# Designing a minibinder for a Cryptosporidium protein

The target is an apicomplexan-conserved protein from Cryptosporidium.

Target sequence: MFRSHKLLNAPNKKKRIEGLLGGEKTLIIVDWDDTLLPTTCLSWNKQLDLKNTNFGRIVADFLKKATELGQVVIITNAEPRWVYETSELYLPEILCFLRVIPICSARQFARTGPNDLKYWKYRAFNCVIQQFSNSFQGAANIISIGDSQWDRDAVFNVFENNKNIKITPKAVKFLGSPSFEALGEEILILTSKLEEIVMIDGANIYEMEKW

Starting binder: SARDMSDDDLLEFAREIKDAAAELGISLDEQFARLAAEVGVSLEEAREIFREAFERDSPDVRLRPV

In silico complex, binder last:
């Protein structure tokens, strides 16, 4: 079940920093699997109990920060049920955020044919960003956070293919298949840098890399 | 064979398995079982190899502008 038509119900009314992009025109698009949930790691280690770690608090702190800076949406190739089920099982600390953060399943934009998976996110981003940008005048500040190049490419593809809307595209690319410890570190680092990235005047790309 | 792959190769292969499973609309466990059968490795052995690679994965990451 998809809820994109209800995506933009409560724009942030926070004070603008003079001369900077922020708050009311900022959309933060976040992936789920291997971005907020260490899905691949959990599939190979069924015994891992994230609830007995600080991982859930790390994700909750990130979502708190993100919702202070802009409108947050989860865009995932998974079904929305998966996000809720895995949150209940592994990340109960974030359930309160999931009551108000819209979840868009990019699967609804799937078409038949080979190699279609890479276009799911593009179509979903296009829909969500157009809906968001229609709620105001001026440029939309769009940050995409995800583990795949499809998350990164999607925000720039919308920018390049929609000359009738003004967006400032930004991307943060996570590692593709992190352990839960590596993912926790990625989320901590991003939480510390997110405000800076939101405030950058202009398109930008940041990428996580192994040290 | 999976035993001959580096940890980095195993982690990348795990991502490829995840993407293929998503496209097919099946669980990761179902996709992995299919691939293990194709290459003749028991599911238990394959899971242990990947689990060990994830356990060795360093949390040391940094964020860089591109």
């Amino acid at each position: 079940m998809f809820r994109s038509h209800k995506l933009l119900n409560a724009p942030n009314k926070k004070k603008r920093i003079e001369g900077l992009l922020g708050g009311e025109k900022t959309l933060i698009i976040v992936d789920w699997d291997d971005t907020l949930l260490p899905t691949t790691c959990l599939s190979w280690n069924k015994q891992l109990d994230l609830k007995n770690t600080n991982f859930g608090r790390i994700v909750a702190d990130f979502l708190k920060k993100a919702t202070e800076l802009g409108q947050v949406v989860i865009i995932t190739n998974a079904e929305p049920r998966w996000v809720y089920e895995t949150s209940e099982l592994y990340l109960p600390e974030i359930l309160c955020f999931l009551r108000v953060i819209p979840i868009c399943s990019a699967r609804q934009f799937a078409r038949t044919g080979p190699n279609d998976l890479k276009y799911w996110k593009y179509r979903a981003f296009n829909c969500v960003i157009q809906q968001f940008s229609n709620s105001f005048q001026g440029a939309a500040n769009i940050i995409s956070i995800g583990d795949s190049q499809w998350d990164r490419d999607a925000v720039f593809n919308v920018f390049e293919n929609n000359k009738n809307i003004k967006i400032t595209p930004k991307a943060v690319k996570f590692l593709g298949s992190p352990s839960f410890e590596a993912l926790g570190e990625e989320i901590l680092i991003l939480t510390s840098k997110l405000e800076e990235i939101v405030m950058i005047d202009g398109a930008n790309i940041y990428e996580m890399e192994k040290w | 064979s999976a035993r001959d792959m580096s940890d980095d190769d195993l982690l990348e292969f795990a991502r490829e398995i995840k993407d293929a499973a998503a496209e097919l609309g099946i669980s990761l466990d179902e996709q992995f079982a299919r691939l293990a059968a194709e290459v003749g490795v028991s599911l238990e052995e394959a899971r242990e190899i990947f689990r060990e690679a994830f356990e060795r994965d360093s949390p040391d990451v940094r964020l860089r502008p591109v």

Every structure and outcome here comes from computational prediction, not from an assay.

## The first helix and the terminal strand

Q: Is the binder variant K18→N/V61→R/R62→Y likely to gain or lose affinity?

A: Likely to lose a great deal. Originally, binder K18 forms salt bridges with target D34 and D147, while on the binder's strand V61 meets target E185 and E186, and R62 pairs with target E209. The variant cannot be placed reliably, so lost charge pairing is only a plausible cause. The starting design stays the reference, the best so far, on which each trial builds.

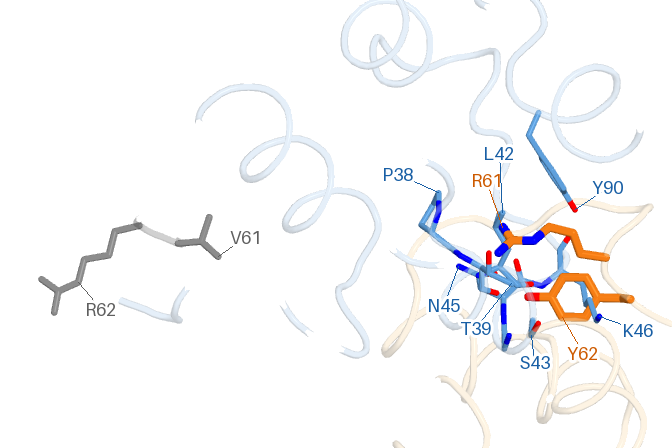
V61→R/R62→Y overlaid on the reference pose, with old side chains gray, new ones orange and target residues, including S43, W44 and K46, blue. Only one of the repeated predictions is pictured each time, with dashes for its possible hydrogen bonds; the text follows the consensus of the predictions, so the two can differ.

Q: Does K18→H/P59→H/R62→V help or harm binding?

A: It harms predicted binding severely. The same binder charges go, along with a loop proline that touches target E181. Again no dependable pose emerges, which hints that K18, R62 or both matter.

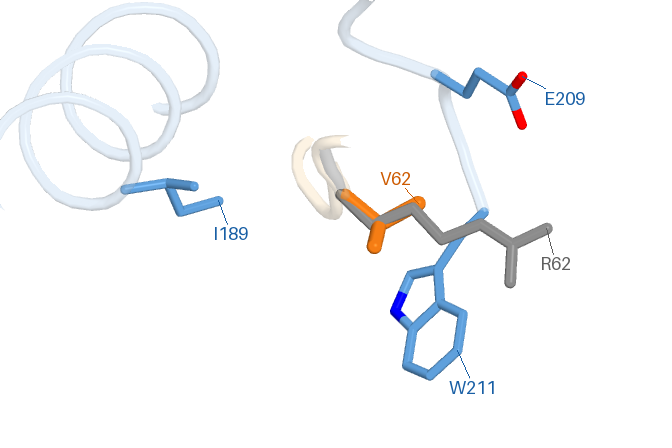
R62→V with target I189, E209 and W211.

Q: Which way does affinity move with R15→Q/F32→V/V61→R?

A: Downward, by prediction. Binder R61 gains a salt bridge to target E186, but Q15 lacks the old backbone hydrogen bond to target S177, and the smaller V32 hardly reaches target W44. Those losses may outweigh the new pairing.

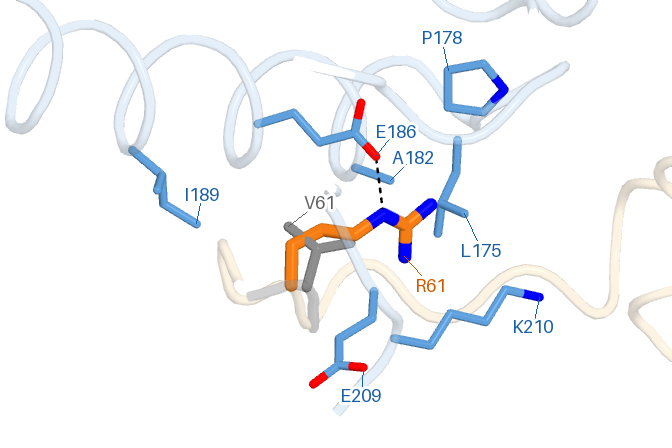
V61→R among target L175, A182, E186 and I189.

Q: Does L11→Y/E55→K/V66→E improve binding?

A: No; modelled binding is about the same. Binder Y11 rests against target S177 in place of a backbone hydrogen bond, and position 55 has no stable partner either way. At the binder's tip, E66 lets go of target I205 and E207, suggesting these contacts are dispensable. The reference stands.

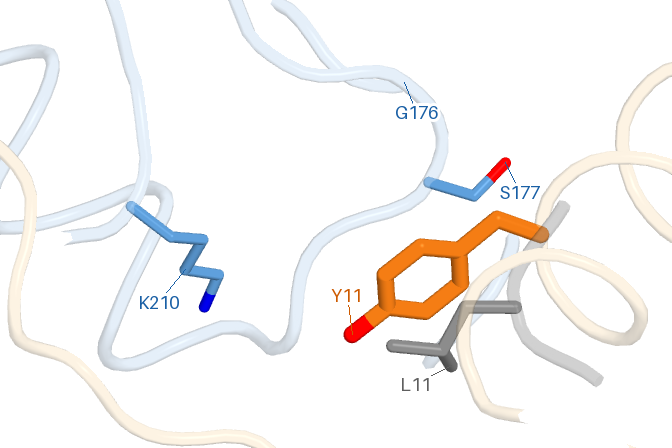
L11→Y beside target G176, S177 and K210.

## Around target W82 and S43

Q: How does A22→F/F32→Q rate: helpful, harmful or neutral?

A: Very helpful to predicted binding. On the binder's first helix, A22 only grazes the target, whereas F22 lies against target D33 and makes a backbone hydrogen bond with R107. On the second helix, Q32 keeps phenylalanine's contact with target W44 and adds hydrogen bonds to S43. The ring probably fills spare room while the amide satisfies a polar edge, though their contributions cannot be separated. This variant becomes the reference.

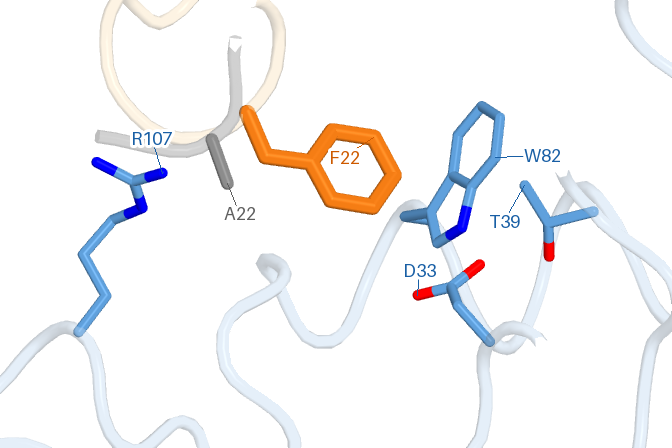
A22→F among target D33, T39, W82 and R107.

## Along the target's strand and the S179 loop

Q: Does binding get better or worse with R62→K/V66→M?

A: Most likely neither. Both new binder residues preserve backbone pairing, K62 with target E209 and M66 with target I205. The salt bridge from position 62 disappears, so it seems inessential here. Neither substitution is kept.

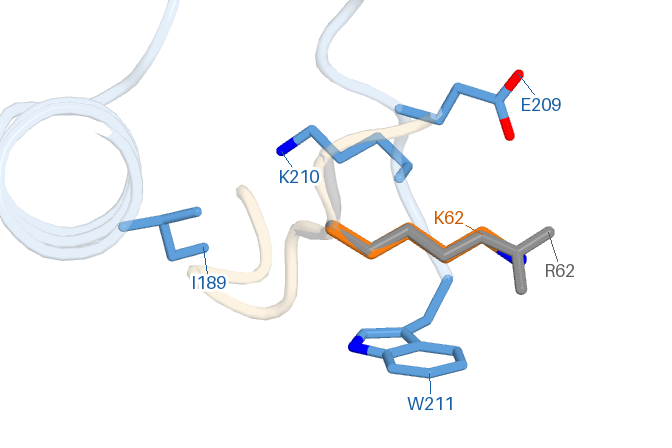
R62→K near target E209, K210 and W211.

Q: Is F54→R/V61→I likely to gain or lose affinity?

A: Likely to lose heavily. On the binder's third helix, F54 nestles among target T40, C41, W44, P178 and S179. Arginine exchanges all that for a hydrogen bond to the target's S177 backbone. Binder I61 touches more of the target than valine does, so the missing ring is the likelier cause.

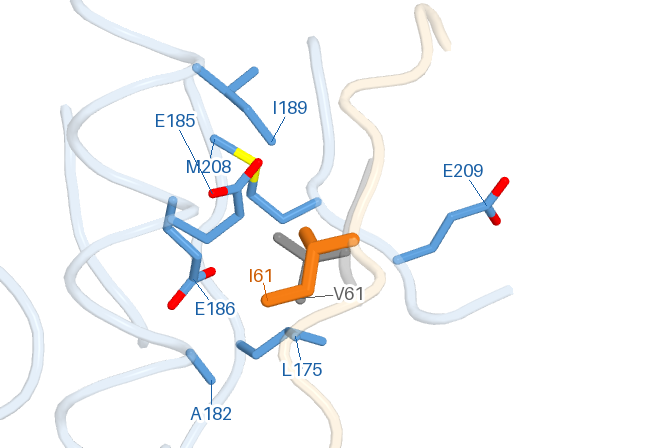
V61→I among target L175, A182, I189 and M208.

## Target W44 and the surrounding loops

Q: Does A14→F/R15→K/Q32→N help or harm?

A: It harms computed binding. Binder F14 adds target T40 to its W44 contact, but K15 loses arginine's salt bridge to target D147. The shorter N32 still hydrogen-bonds to target S43 but sits less snugly against it. Binder I17 also leaves W44, perhaps displaced by the new ring.

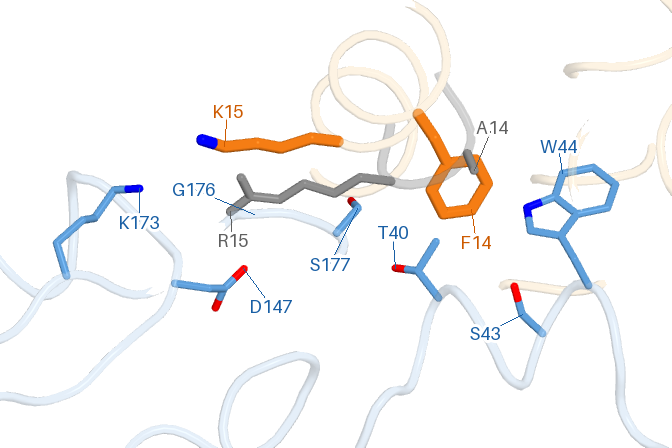
A14→F/R15→K with target T40, W44, D147 and G176.

Q: Where does affinity go with Q32→K/D57→N/P59→R?

A: Sharply downward, in the prediction. Binder K32 bonds to the backbone of target S43 but no longer to its side chain. In the binder's loop, N57 loses target S179 and reduces the K210 salt bridge to a hydrogen bond, while R59 leaves target E181. An acid plausibly suits that serine and lysine better than a neutral amide.

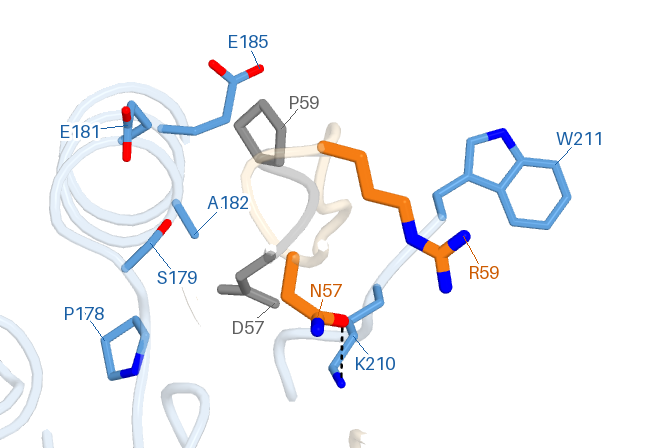
D57→N/P59→R near target S179, E181 and K210.

Q: Is E23→R/Q32→F an improvement?

A: No, a large predicted regression. Restoring binder F32 keeps target W44 in reach but removes the hydrogen bonds to S43. That supports glutamine here, although the charge reversal at binder position 23, still touching target L117, may contribute.

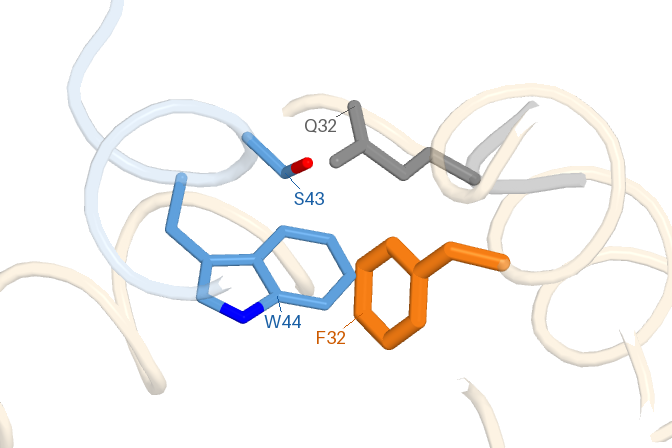
Q32→F beside target S43 and W44.

## Facing target R107 and K210

Q: Is F22→I/D57→L/S58→A helpful, harmful or neutral?

A: Very harmful to expected binding. In the reference, F22 engages target D33 and R107, D57 holds target S179 and K210, and S58 makes a backbone hydrogen bond with that lysine. Leucine cannot replace aspartate's polar bonds, but without a trustworthy pose this explanation is tentative.

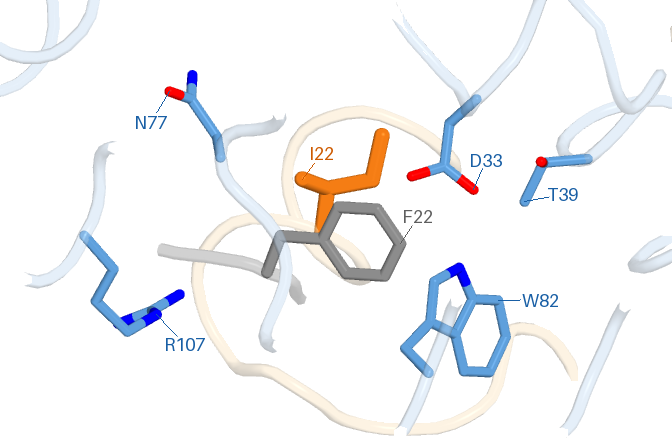
F22→I overlaid on the reference pose, with target D33, W82 and R107.

Q: Is binding better or worse with F22→V/R47→E/D57→L?

A: Much worse, most likely. Binder V22 keeps the backbone bond with target R107 but trades D33 for N77. Binder E47 retains target W44 and loses K46. Binder L57 merely brushes target S179 and K210, so lost polar bonding is again a suspect.

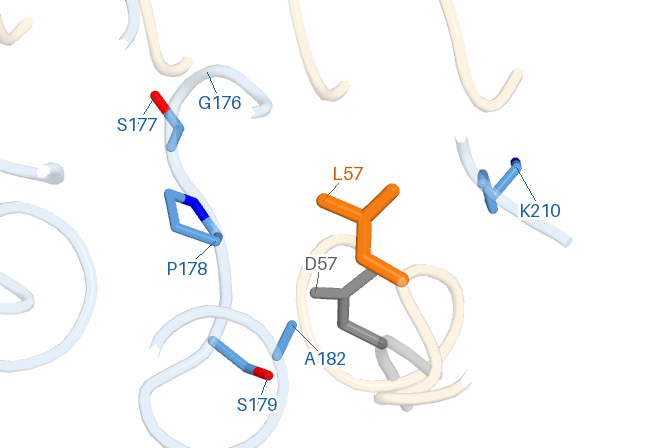
D57→L with target P178, S179 and K210.

Q: Should F22→I/Q32→K/D57→N gain or lose affinity?

A: It is likely to lose affinity. Binder I22 also shifts from target D33 to N77, K32 puts a positive charge near target K46, and N57 again gives up target S179 and the salt bridge. Any of these could contribute.

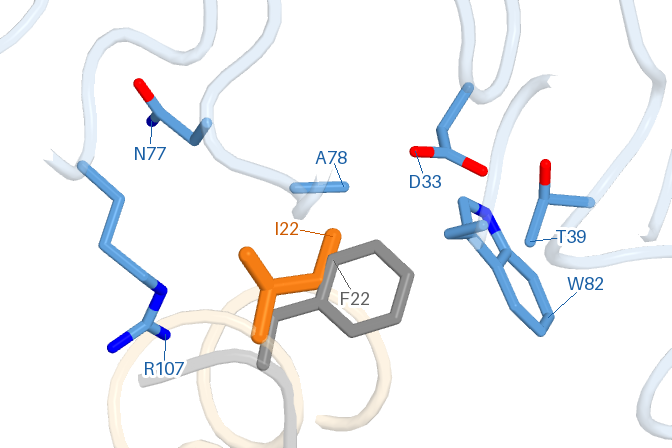
F22→I among target D33, N77, W82 and R107.

## From target W44 to the paired strands

Q: Does A14→L/L28→H/D60→N help or harm?

A: It harms predicted binding greatly. Binder L14 adds target T40, and N60 preserves backbone pairing with target W211. However, the more polar H28 loses target W82, and binder I17 again leaves target W44. Disturbed hydrophobic packing is possible, but the contacts do not explain so large a drop.

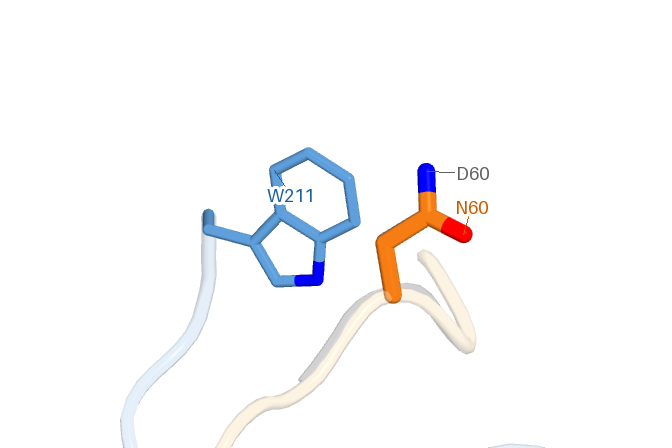
D60→N beside target W211.

Q: Which direction does affinity take with E23→L/R47→E/V61→W?

A: Steeply downward, as modelled. Binder L23 still touches target L117, and E47 even gains a salt bridge to target K46. Binder W61 keeps valine's partners, but nearby L63 loses target I189, so the bulky ring may crowd the strand.

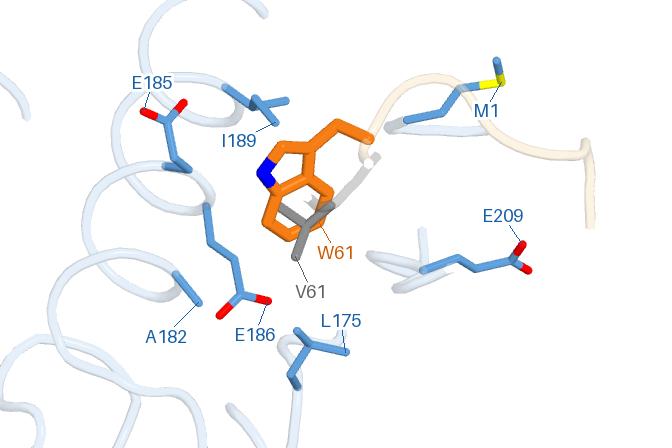
V61→W among target E185, E186 and I189.

Q: Does F50→L/L63→Y/R64→M represent an improvement?

A: No, a major computed regression. Binder L50 still meets target W44, with a smaller surface. On the binder's strand, Y63 keeps most of leucine's neighbors but loses target E207, and M64 retains backbone pairing without the salt bridge to target E209. Side-chain fit and charge probably matter even where the backbone holds.

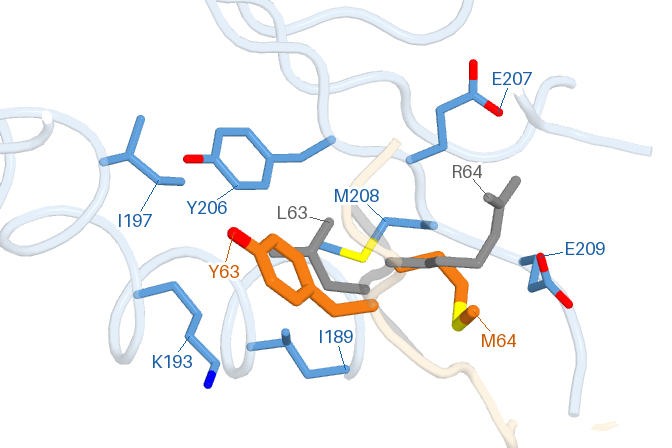
L63→Y/R64→M with target I189, Y206, E207 and E209.

Q: How does R15→G/L35→T/R47→H rate: helpful, harmful or neutral?

A: Helpful, by prediction. Binder H47 stays against target W44, adds a hydrogen bond to its backbone and removes arginine's positive charge from beside target K46. That may outweigh G15 losing the salt bridge to target D147. Binder position 35 has no stable target contact before or after, and no substitution is tested alone. All three are carried forward.

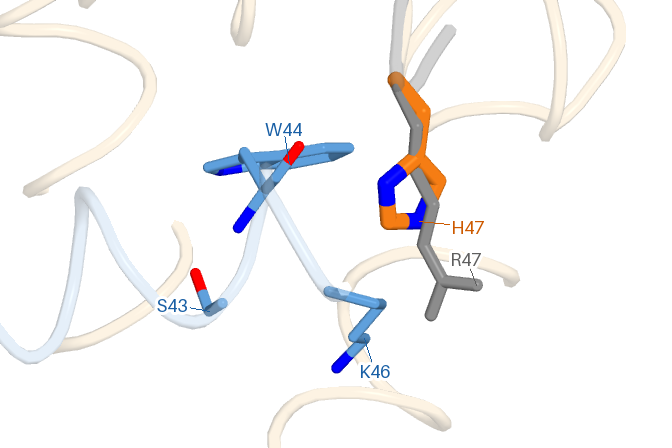
R47→H beside target S43, W44 and K46.

## The whole interface

The best design overall carries R15→G/A22→F/F32→Q/L35→T/R47→H. Its interface is confidently modelled, and its predicted binding is far better than the starting design's.

Final binder: SARDMSDDDLLEFAGEIKDAAFELGISLDEQQARTAAEVGVSLEEAHEIFREAFERDSPDVRLRPV

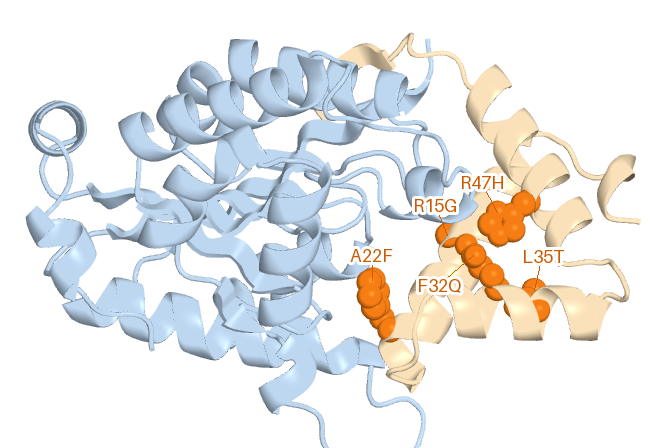
The final complex, with the target pale blue, the binder pale orange and side chains that differ from the start as orange spheres.

Because substitutions come in groups, preferences at single positions are inferences. On the binder's helices, the predictions favor an aromatic ring at 22 and leucine at 28 against target W82, glutamine at 32 for target S43, and lysine at 18 for target D34. Target W44 is surrounded by binder I17, A46, H47 and F50, while binder F54 supplies a ring between target T40 and P178.

In the binder's loop and strand, they favor aspartate at 57 for target S179 and K210, then backbone pairing along target E207 to W211, with compact valine at 61, a positive side chain at 62, leucine at 63 and arginine at 64. Binder positions 11, 55 and 66 appear tolerant.

The predictions argue against neutralizing binder D57, replacing F54 with arginine, giving up E23, or adding bulk at 14 or 61. A new salt bridge is no guarantee either: variants that gain one at binder position 47 or 61 still lose predicted affinity.